Nanobody substitutions at the interface with ribosomal protein bS6

The starting design was a nanobody modelled with its CDR3 loop lying along a β-strand of the small ribosomal subunit protein bS6 from Bacillota. All structures and outcomes here were computed, and none was tested experimentally. Numbering is sequential along each chain rather than by an antibody scheme.

Target: MAKVNAKYEAMVVFSLAKGEDAVKELIEKFKAQIEENATLESVDESWGKRKLAYPINDELDGYYVIYTFESTPAYPAEFTRKVNITDGVLRSLVTVK

Starting nanobody: QVQLVESGGGLVQAGGSLRLACIASGRTDSIYIMAWFRQAPGKEREFVAAISRSGDNTYYGESVKGRFTISRDNAKNTVYLQMNRLKPEDTAVYFCAAGKVVFFTDLPEEVLDFWGQGTQVTVSS

Here is the predicted structure of the unmutated complex.
């Protein structure tokens, strides 16, 4: 049985505490990581700055980015691991499309 | 096309234990995560625990870590929540939920596609 690539959607909510330039650097960091490990299909910033349903680390807003990519099932675990150790990420969530 | 049915709720004294079950039926091959949420009167729904399809990844809310254990029986399409050392603060309606999430730092209820009707858990002092 061959390993099957699937399409994944990763929503990452970035902290605005260090400003919008810091957010842009993180957006590009994760874009590059996905490009190295998967087939990136899109980076959607149209949600942008939004009010959080609940404060996270006393922050009331976050910057939403949606990455869509195709990869093996192993990469979403690695993606999430890297996100979890990154300062400036408030929330992340990966779904199968 | 997925139905989730919870069972196992009831009344228990503080310090006691209960085991909840959530049986999934229908198109269960589309489920990647199963989770428990709870809602106490007058409060927002709160994440309790989640388990991946394989059973290899489990997640717990801070208020229940060390007291609750989530597990699954794939042959029965059933997820269990073992609740030990129950406190009056655990009193709530417990909901089973499911969706296509594979990884998360936290799990907002809005991303879960399927929900059960809930089962009442009441912990007396």
């Amino acid at each position: 049985m061959a390993k099957v690539n699937a399409k994944y959607e990763a929503m990452v909510v970035f902290s605005l505490a260090k400003g919008e330039d810091a957010v842009k650097e993180l957006i590009e960091k994760f874009k590059a990581q996905i490009e190295e490990n998967a087939t990136l299909e899109s980076v959607d910033e149209s949600w942008g700055k939004r009010k959080l349903a609940y404060p996270i680390n006393d922050e009331l807003d976050g910057y939403y980015v949606i990455y869509t990519f195709e990869s093996t099932p192993a990469y979403p675990a690695e993606f999430t691991r890297k996100v979890n150790i990154t300062d400036g990420v408030l929330r992340s969530l990966v779904t199968v499309k | 096309q997925v139905q989730l049915v919870e069972s196992g709720g009831g009344l228990v004294q503080a310090g006691g234990s209960l085991r909840l079950a959530c049986i999934a039926s229908g198109r269960t091959d589309s489920i990647y995560i199963m989770a428990w949420f709870r809602q106490a009167p007058g409060k927002e729904r709160e994440f309790v625990a989640a388990i991946s399809r394989s059973g290899d990844n489990t997640y717990y809310g801070e208020s229940v870590k060390g007291r609750f254990t989530i597990s699954r029986d794939n042959a029965k399409n059933t997820v269990y929540l073992q609740m030990n050392r129950l406190k009056p603060e655990d009193t709530a309606v417990y909901f089973c939920a499911a969706g296509k999430v594979v990884f998360f730092t936290d799990l907002p209820e809005e991303v879960l596609d399927f929900w059960g009707q809930g089962t009442q858990v009441t912990v007396s002092s």

In CDR3, Lys100, Val102, Phe103 and Thr105 formed backbone hydrogen bonds with the target's Val96, Val94 and Ser92. Val101, Phe104, Pro108 and Val111 gathered around target Leu93, Phe103 rested against a neighbouring helix, and Asp106 formed a salt bridge with target Arg91. Tyr32 of CDR1 touched target Val96. Each mutant was compared with its parent, the best design so far.

1. K100M/P108D lowered predicted affinity. Lys100 had paired with the backbone of target Val96, and Pro108 had touched target Leu93. The mutant had no reliable pose, although a charge beside that leucine may have been unfavourable.

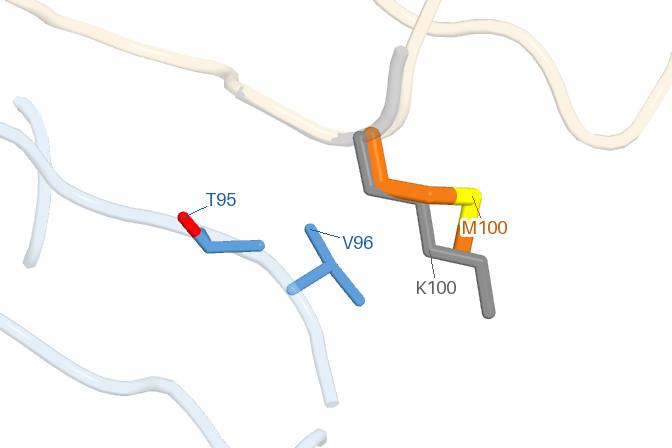
K100M near target Thr95 and Val96, with the old side chain gray, the new one orange and target residues blue. Dashes in these pictures mark polar contacts in a single prediction; the text goes by what most predictions agree on, which may be fewer bonds.

2. K100R/T105N raised predicted affinity and became the parent. Both positions kept their backbone pairing, and Arg100 added a hydrogen bond to the backbone of target Val96. Asn105 still bonded to target Ser92, but also reached Asn84 with a hydrogen bond and lay against Arg91. Either longer-reaching polar group could have contributed.

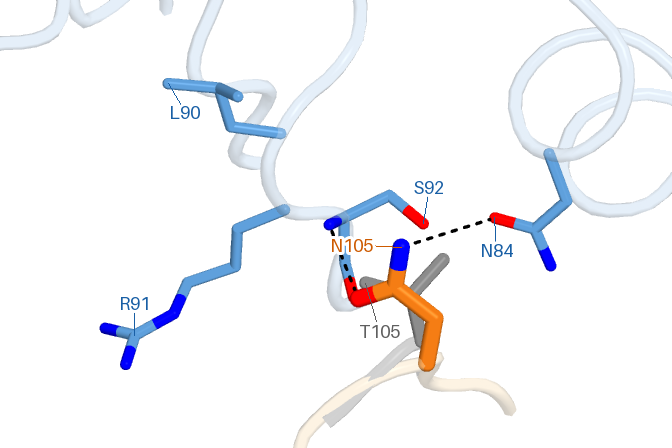
T105N with target Asn84, Leu90, Arg91 and Ser92.

3. Predicted affinity fell sharply with V102Y/F103L/N105G, and no dependable pose emerged. All three original residues had paired with the target strand. Tyrosine may have crowded the site of Val102 against target Val94 and Val96, while glycine removed the amide that had reached target Asn84.

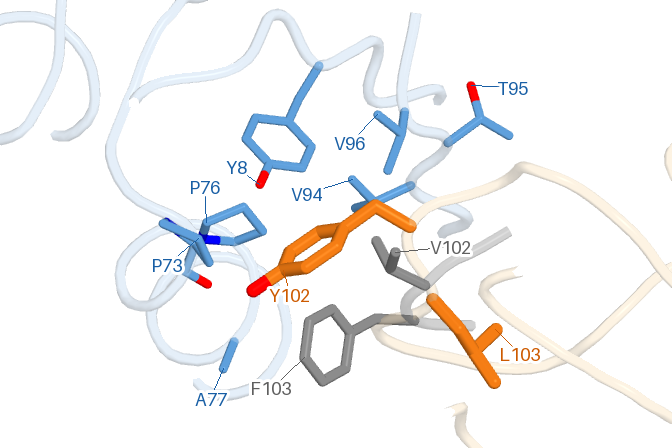
V102Y/F103L, overlaid on the parent's pose, near target Tyr8, Pro76, Ala77 and Val94.

4. V102I/F104Q also gave much lower predicted affinity. Val102 had touched target Val94 and Val96, and Phe104 had covered target Leu93. The mutant's placement was uncertain, but a polar glutamine would plausibly cover leucine less well than an aromatic ring.

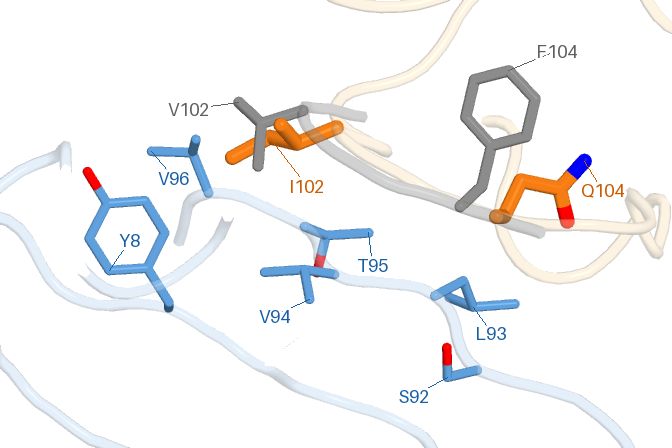
V102I/F104Q beside target Tyr8 and the strand from Ser92 to Val96.

5. With R100Y/F104I, predicted affinity was far lower. The substitutions removed the arginine that bonded to target Val96 and the ring on target Leu93. Without a credible pose, their effects could not be told apart.

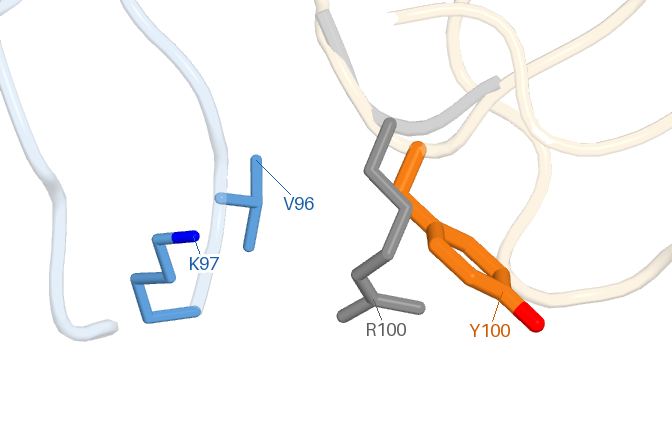
R100Y, overlaid on the parent's pose, near target Val96 and Lys97.

6. F103S/V111Y had higher predicted affinity and was carried forward. Phe103 had pressed against target Pro76, Ala77, Thr80 and Val94. Ser103 instead hydrogen-bonded to Thr80 and the Pro76 backbone, while staying paired with Val94. Tyr111 extended the valine's contact with target Leu93 to Met11. The binder's Val102 now reached target Pro76 and its Arg100 rested on target Val96, suggesting that the loop had settled closer.

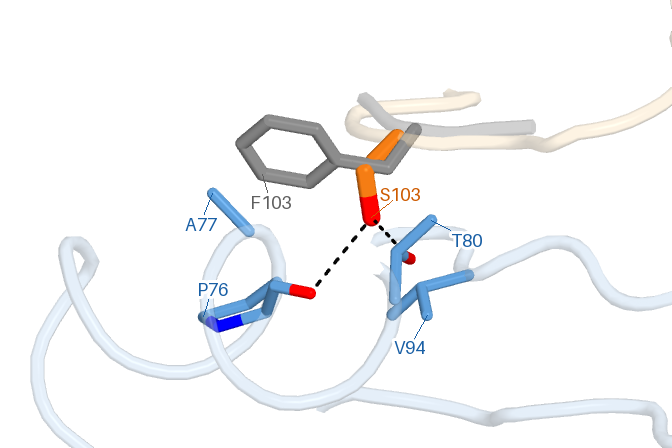
F103S with target Pro76, Ala77, Thr80 and Val94.

7. A large drop in predicted affinity followed V102L/F104W/D106N, which could not be placed reliably. Val102 had fitted among target Tyr8, Pro76 and Val94, and Phe104 against Leu93, so larger side chains may have fitted poorly. Asparagine also lacked the charge of Asp106, which had formed a salt bridge with target Arg91 and a hydrogen bond with Tyr54.

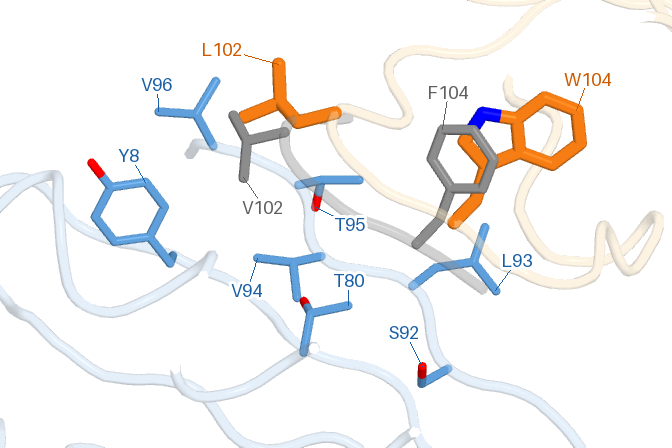
V102L/F104W near target Tyr8, Thr80, Leu93 and Val94.

8. S103G/F104P greatly reduced predicted affinity and left the pose unresolved. Glycine removed the hydroxyl facing the target helix, and proline replaced the ring on target Leu93. Both residues generally pair poorly in β-strands, which may have disrupted this segment.

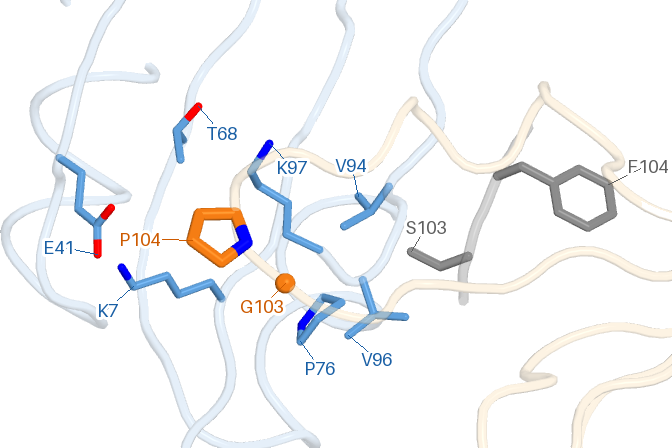
S103G/F104P, overlaid on the parent's pose, with target residues including Pro76, Val94 and Val96.

9. Predicted affinity was lower for S103F/Y111F. Phe111 touched target Met11 and Leu93 as tyrosine had, whereas Phe103 traded the serine's hydrogen bonds to the helix for nonpolar contact. The binder's Val102 lost contact with target Pro76, and its Arg100 no longer rested on Val96. This pointed to bulk at position 103, though the missing tyrosine hydroxyl could also have mattered.

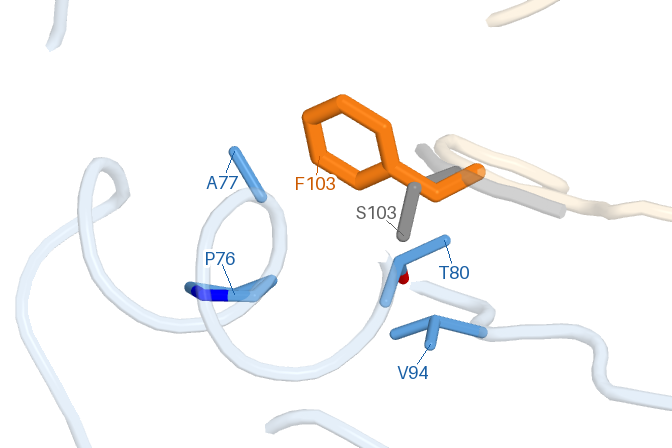
S103F against target Pro76, Ala77, Thr80 and Val94.

10. N105H/D106Q decreased predicted affinity. His105 kept the hydrogen bond to target Asn84 and the pairing with Ser92, but lost the additional Ser92 bond and the contact with Arg91. Gln106 still bonded to target Tyr54 but also left Arg91. Closer contact between the binder's Ser103 and target Thr80 apparently did not compensate.

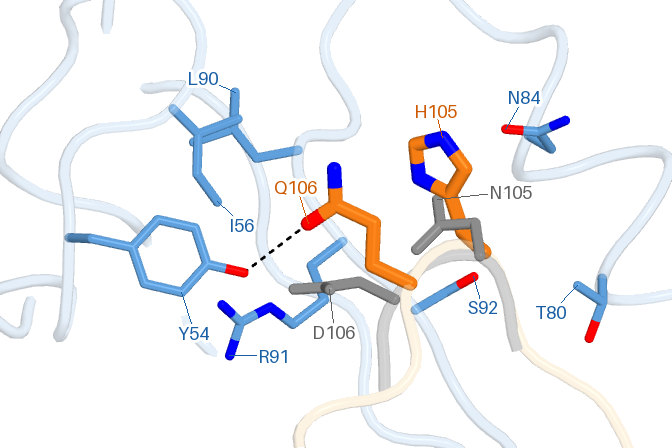
N105H/D106Q near target Tyr54, Asn84, Arg91 and Ser92.

11. For N105Y/Y111W, predicted affinity was much lower. Trp111 retained target Met11 and Leu93 and added Thr95. Tyr105, however, merely leaned on target Asn84, losing the asparagine's hydrogen bonds, including the backbone pairing with Ser92. The ring probably displaced that end of the paired segment.

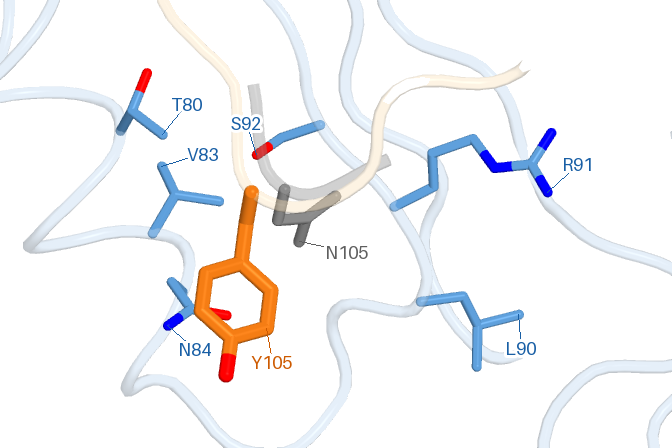
N105Y near target Thr80, Asn84, Arg91 and Ser92.

12. Y32V/R100K/F104T brought a steep fall in predicted affinity and no trustworthy pose. Tyr32 and Arg100 had both contacted target Val96, and Phe104 had covered Leu93. Each replacement was smaller, so reduced coverage of the strand was a possible cause.

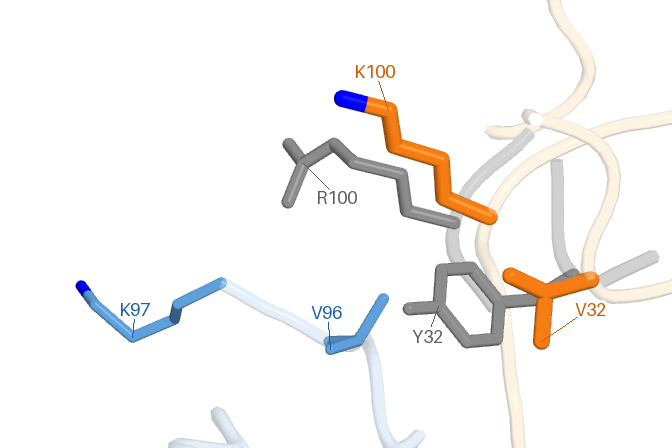
Y32V/R100K near target Val96 and Lys97.

13. Y32S/Y111D left predicted affinity far below the parent's. Ser32 only grazed target Val96, where the tyrosine had rested. Asp111 lost target Met11 and placed a carboxylate against Leu93. Small polar residues appeared to be poor replacements for rings over these hydrophobic side chains, despite added contact between the binder's Asn105 and target Ser92.

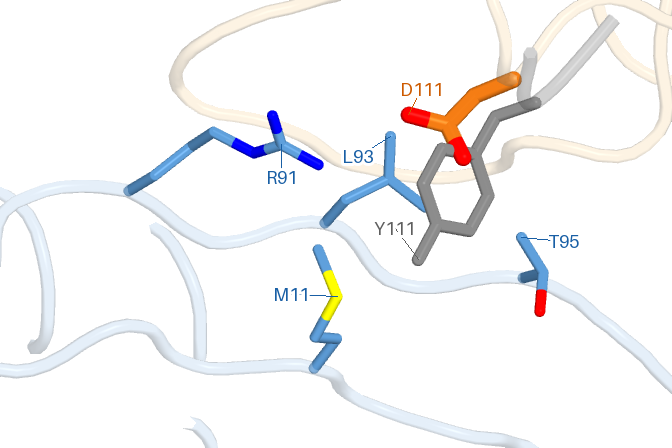
Y111D with target Met11, Arg91, Leu93 and Thr95.

14. Predicted affinity dropped heavily with Y32I/N105F/Y111F, whose pose was uncertain. The original residues had contacted target Val96, the region around Ser92, and Met11 and Leu93, respectively. Phe111 had preserved its contacts in mutant 9, so suspicion fell on the loss of Tyr32 or, as in mutant 11, a large ring at position 105.

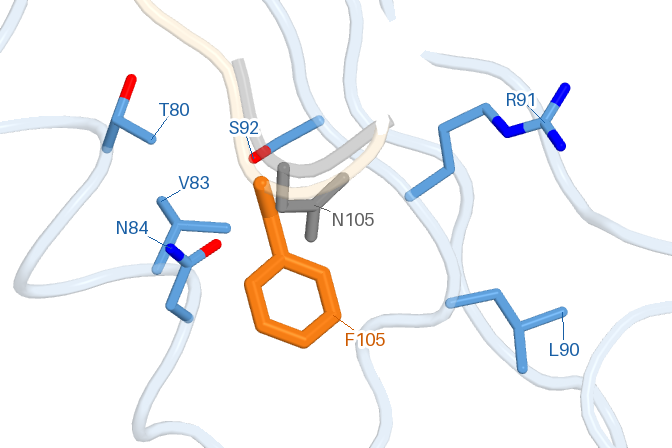
N105F near target Thr80, Asn84, Arg91 and Ser92.

15. R100K/S103F/Y111F had much lower predicted affinity. Lys100 kept only its backbone pairing with target Val96, Phe103 again gave up the hydrogen bonds to the helix, and Phe111 touched target Leu93 but not Met11. The binder's Val102 also lost target Pro76. This mutant differed from mutant 9 only by R100K and suffered a larger loss, supporting arginine over lysine.

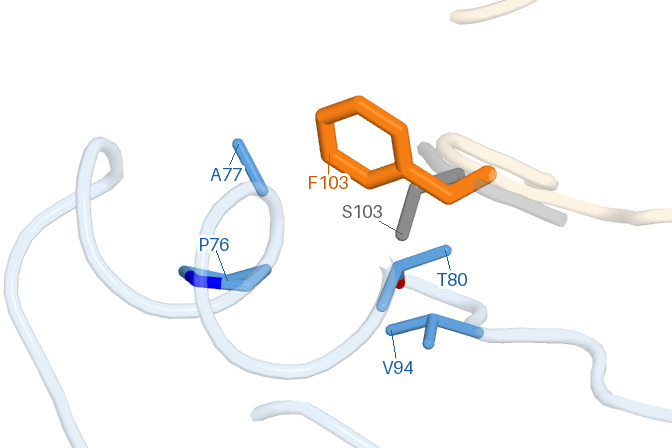
S103F beside target Pro76, Ala77, Thr80 and Val94.

16. With R53E/D106F/P108F, predicted affinity was higher, and this mutant became the parent. Phe106 gave up the salt bridge to target Arg91 and the hydrogen bond to Tyr54, but still lay against Arg91. Phe108 spanned target Met11, Arg91 and Leu93, where proline had touched only Arg91. Contact with target Thr95 passed from the binder's Val101 to Tyr111. Broader nonpolar coverage, including of the arginine's long side chain, may have outweighed the lost bonds. Position 53 in CDR2 made no consistent contact before or after, so its role was unexplained.

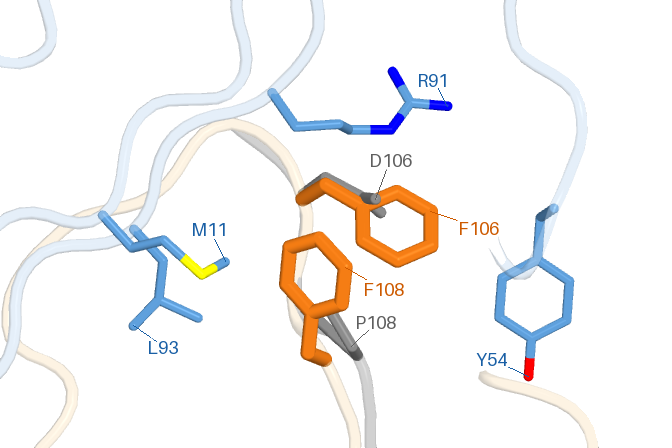
D106F/P108F with target Met11, Tyr54, Arg91 and Leu93.

17. S103R/F104I lowered predicted affinity greatly and yielded no reliable pose. Arginine may have been too long for the site where Ser103 bonded to target Pro76 and Thr80, and isoleucine again replaced the ring on target Leu93.

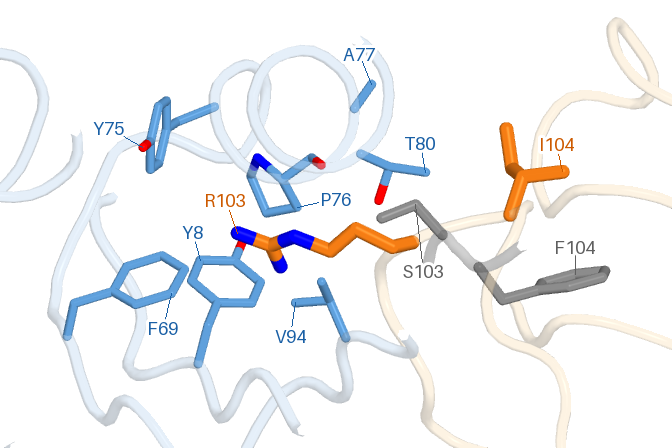
S103R/F104I, overlaid on the parent's pose, near target Tyr75, Pro76, Thr80 and Val94.

Mutant 16 was the best design overall, carrying R53E/K100R/F103S/T105N/D106F/P108F/V111Y relative to the start. Its predicted affinity was far higher than that of the starting design, and its interface was modelled with moderate confidence.

Final nanobody: QVQLVESGGGLVQAGGSLRLACIASGRTDSIYIMAWFRQAPGKEREFVAAISESGDNTYYGESVKGRFTISRDNAKNTVYLQMNRLKPEDTAVYFCAAGRVVSFNFLFEEYLDFWGQGTQVTVSS

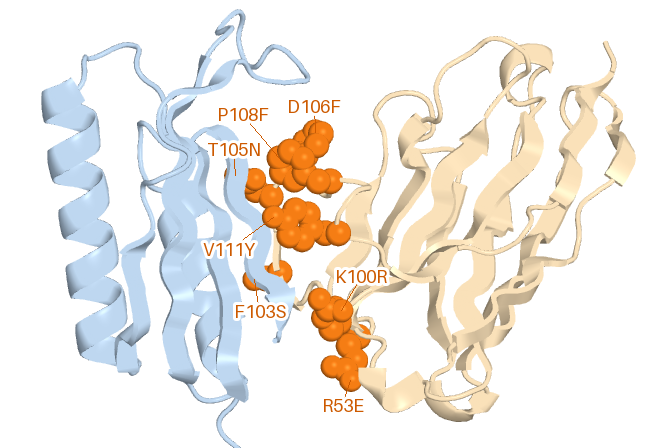
The final complex, with the target pale blue, the nanobody pale orange and side chains that differ from the start as orange spheres.

Overall, the predictions favoured a CDR3 that paired its backbone with target Ser92, Val94 and Val96. Along this segment of the binder, they favoured arginine at 100, a compact valine at 102, a small hydrogen-bonding serine at 103 facing the helix, and asparagine at 105 bonding to target Ser92. They also favoured aromatic cover, with Tyr32 on target Val96 and Phe104, Phe106, Phe108 and Tyr111 over the surface formed by target Met11, Arg91 and Leu93. A salt bridge to Arg91 was dispensable in that setting.

The predictions argued against enlarging binder positions 102 and 103, placing rings at 105, putting acidic residues beside target Leu93, and replacing Tyr32 or Phe104. Every mutant that altered Val102 or Phe104 lost its reliable pose. Because substitutions were always made in combination, most of these preferences remained inferences.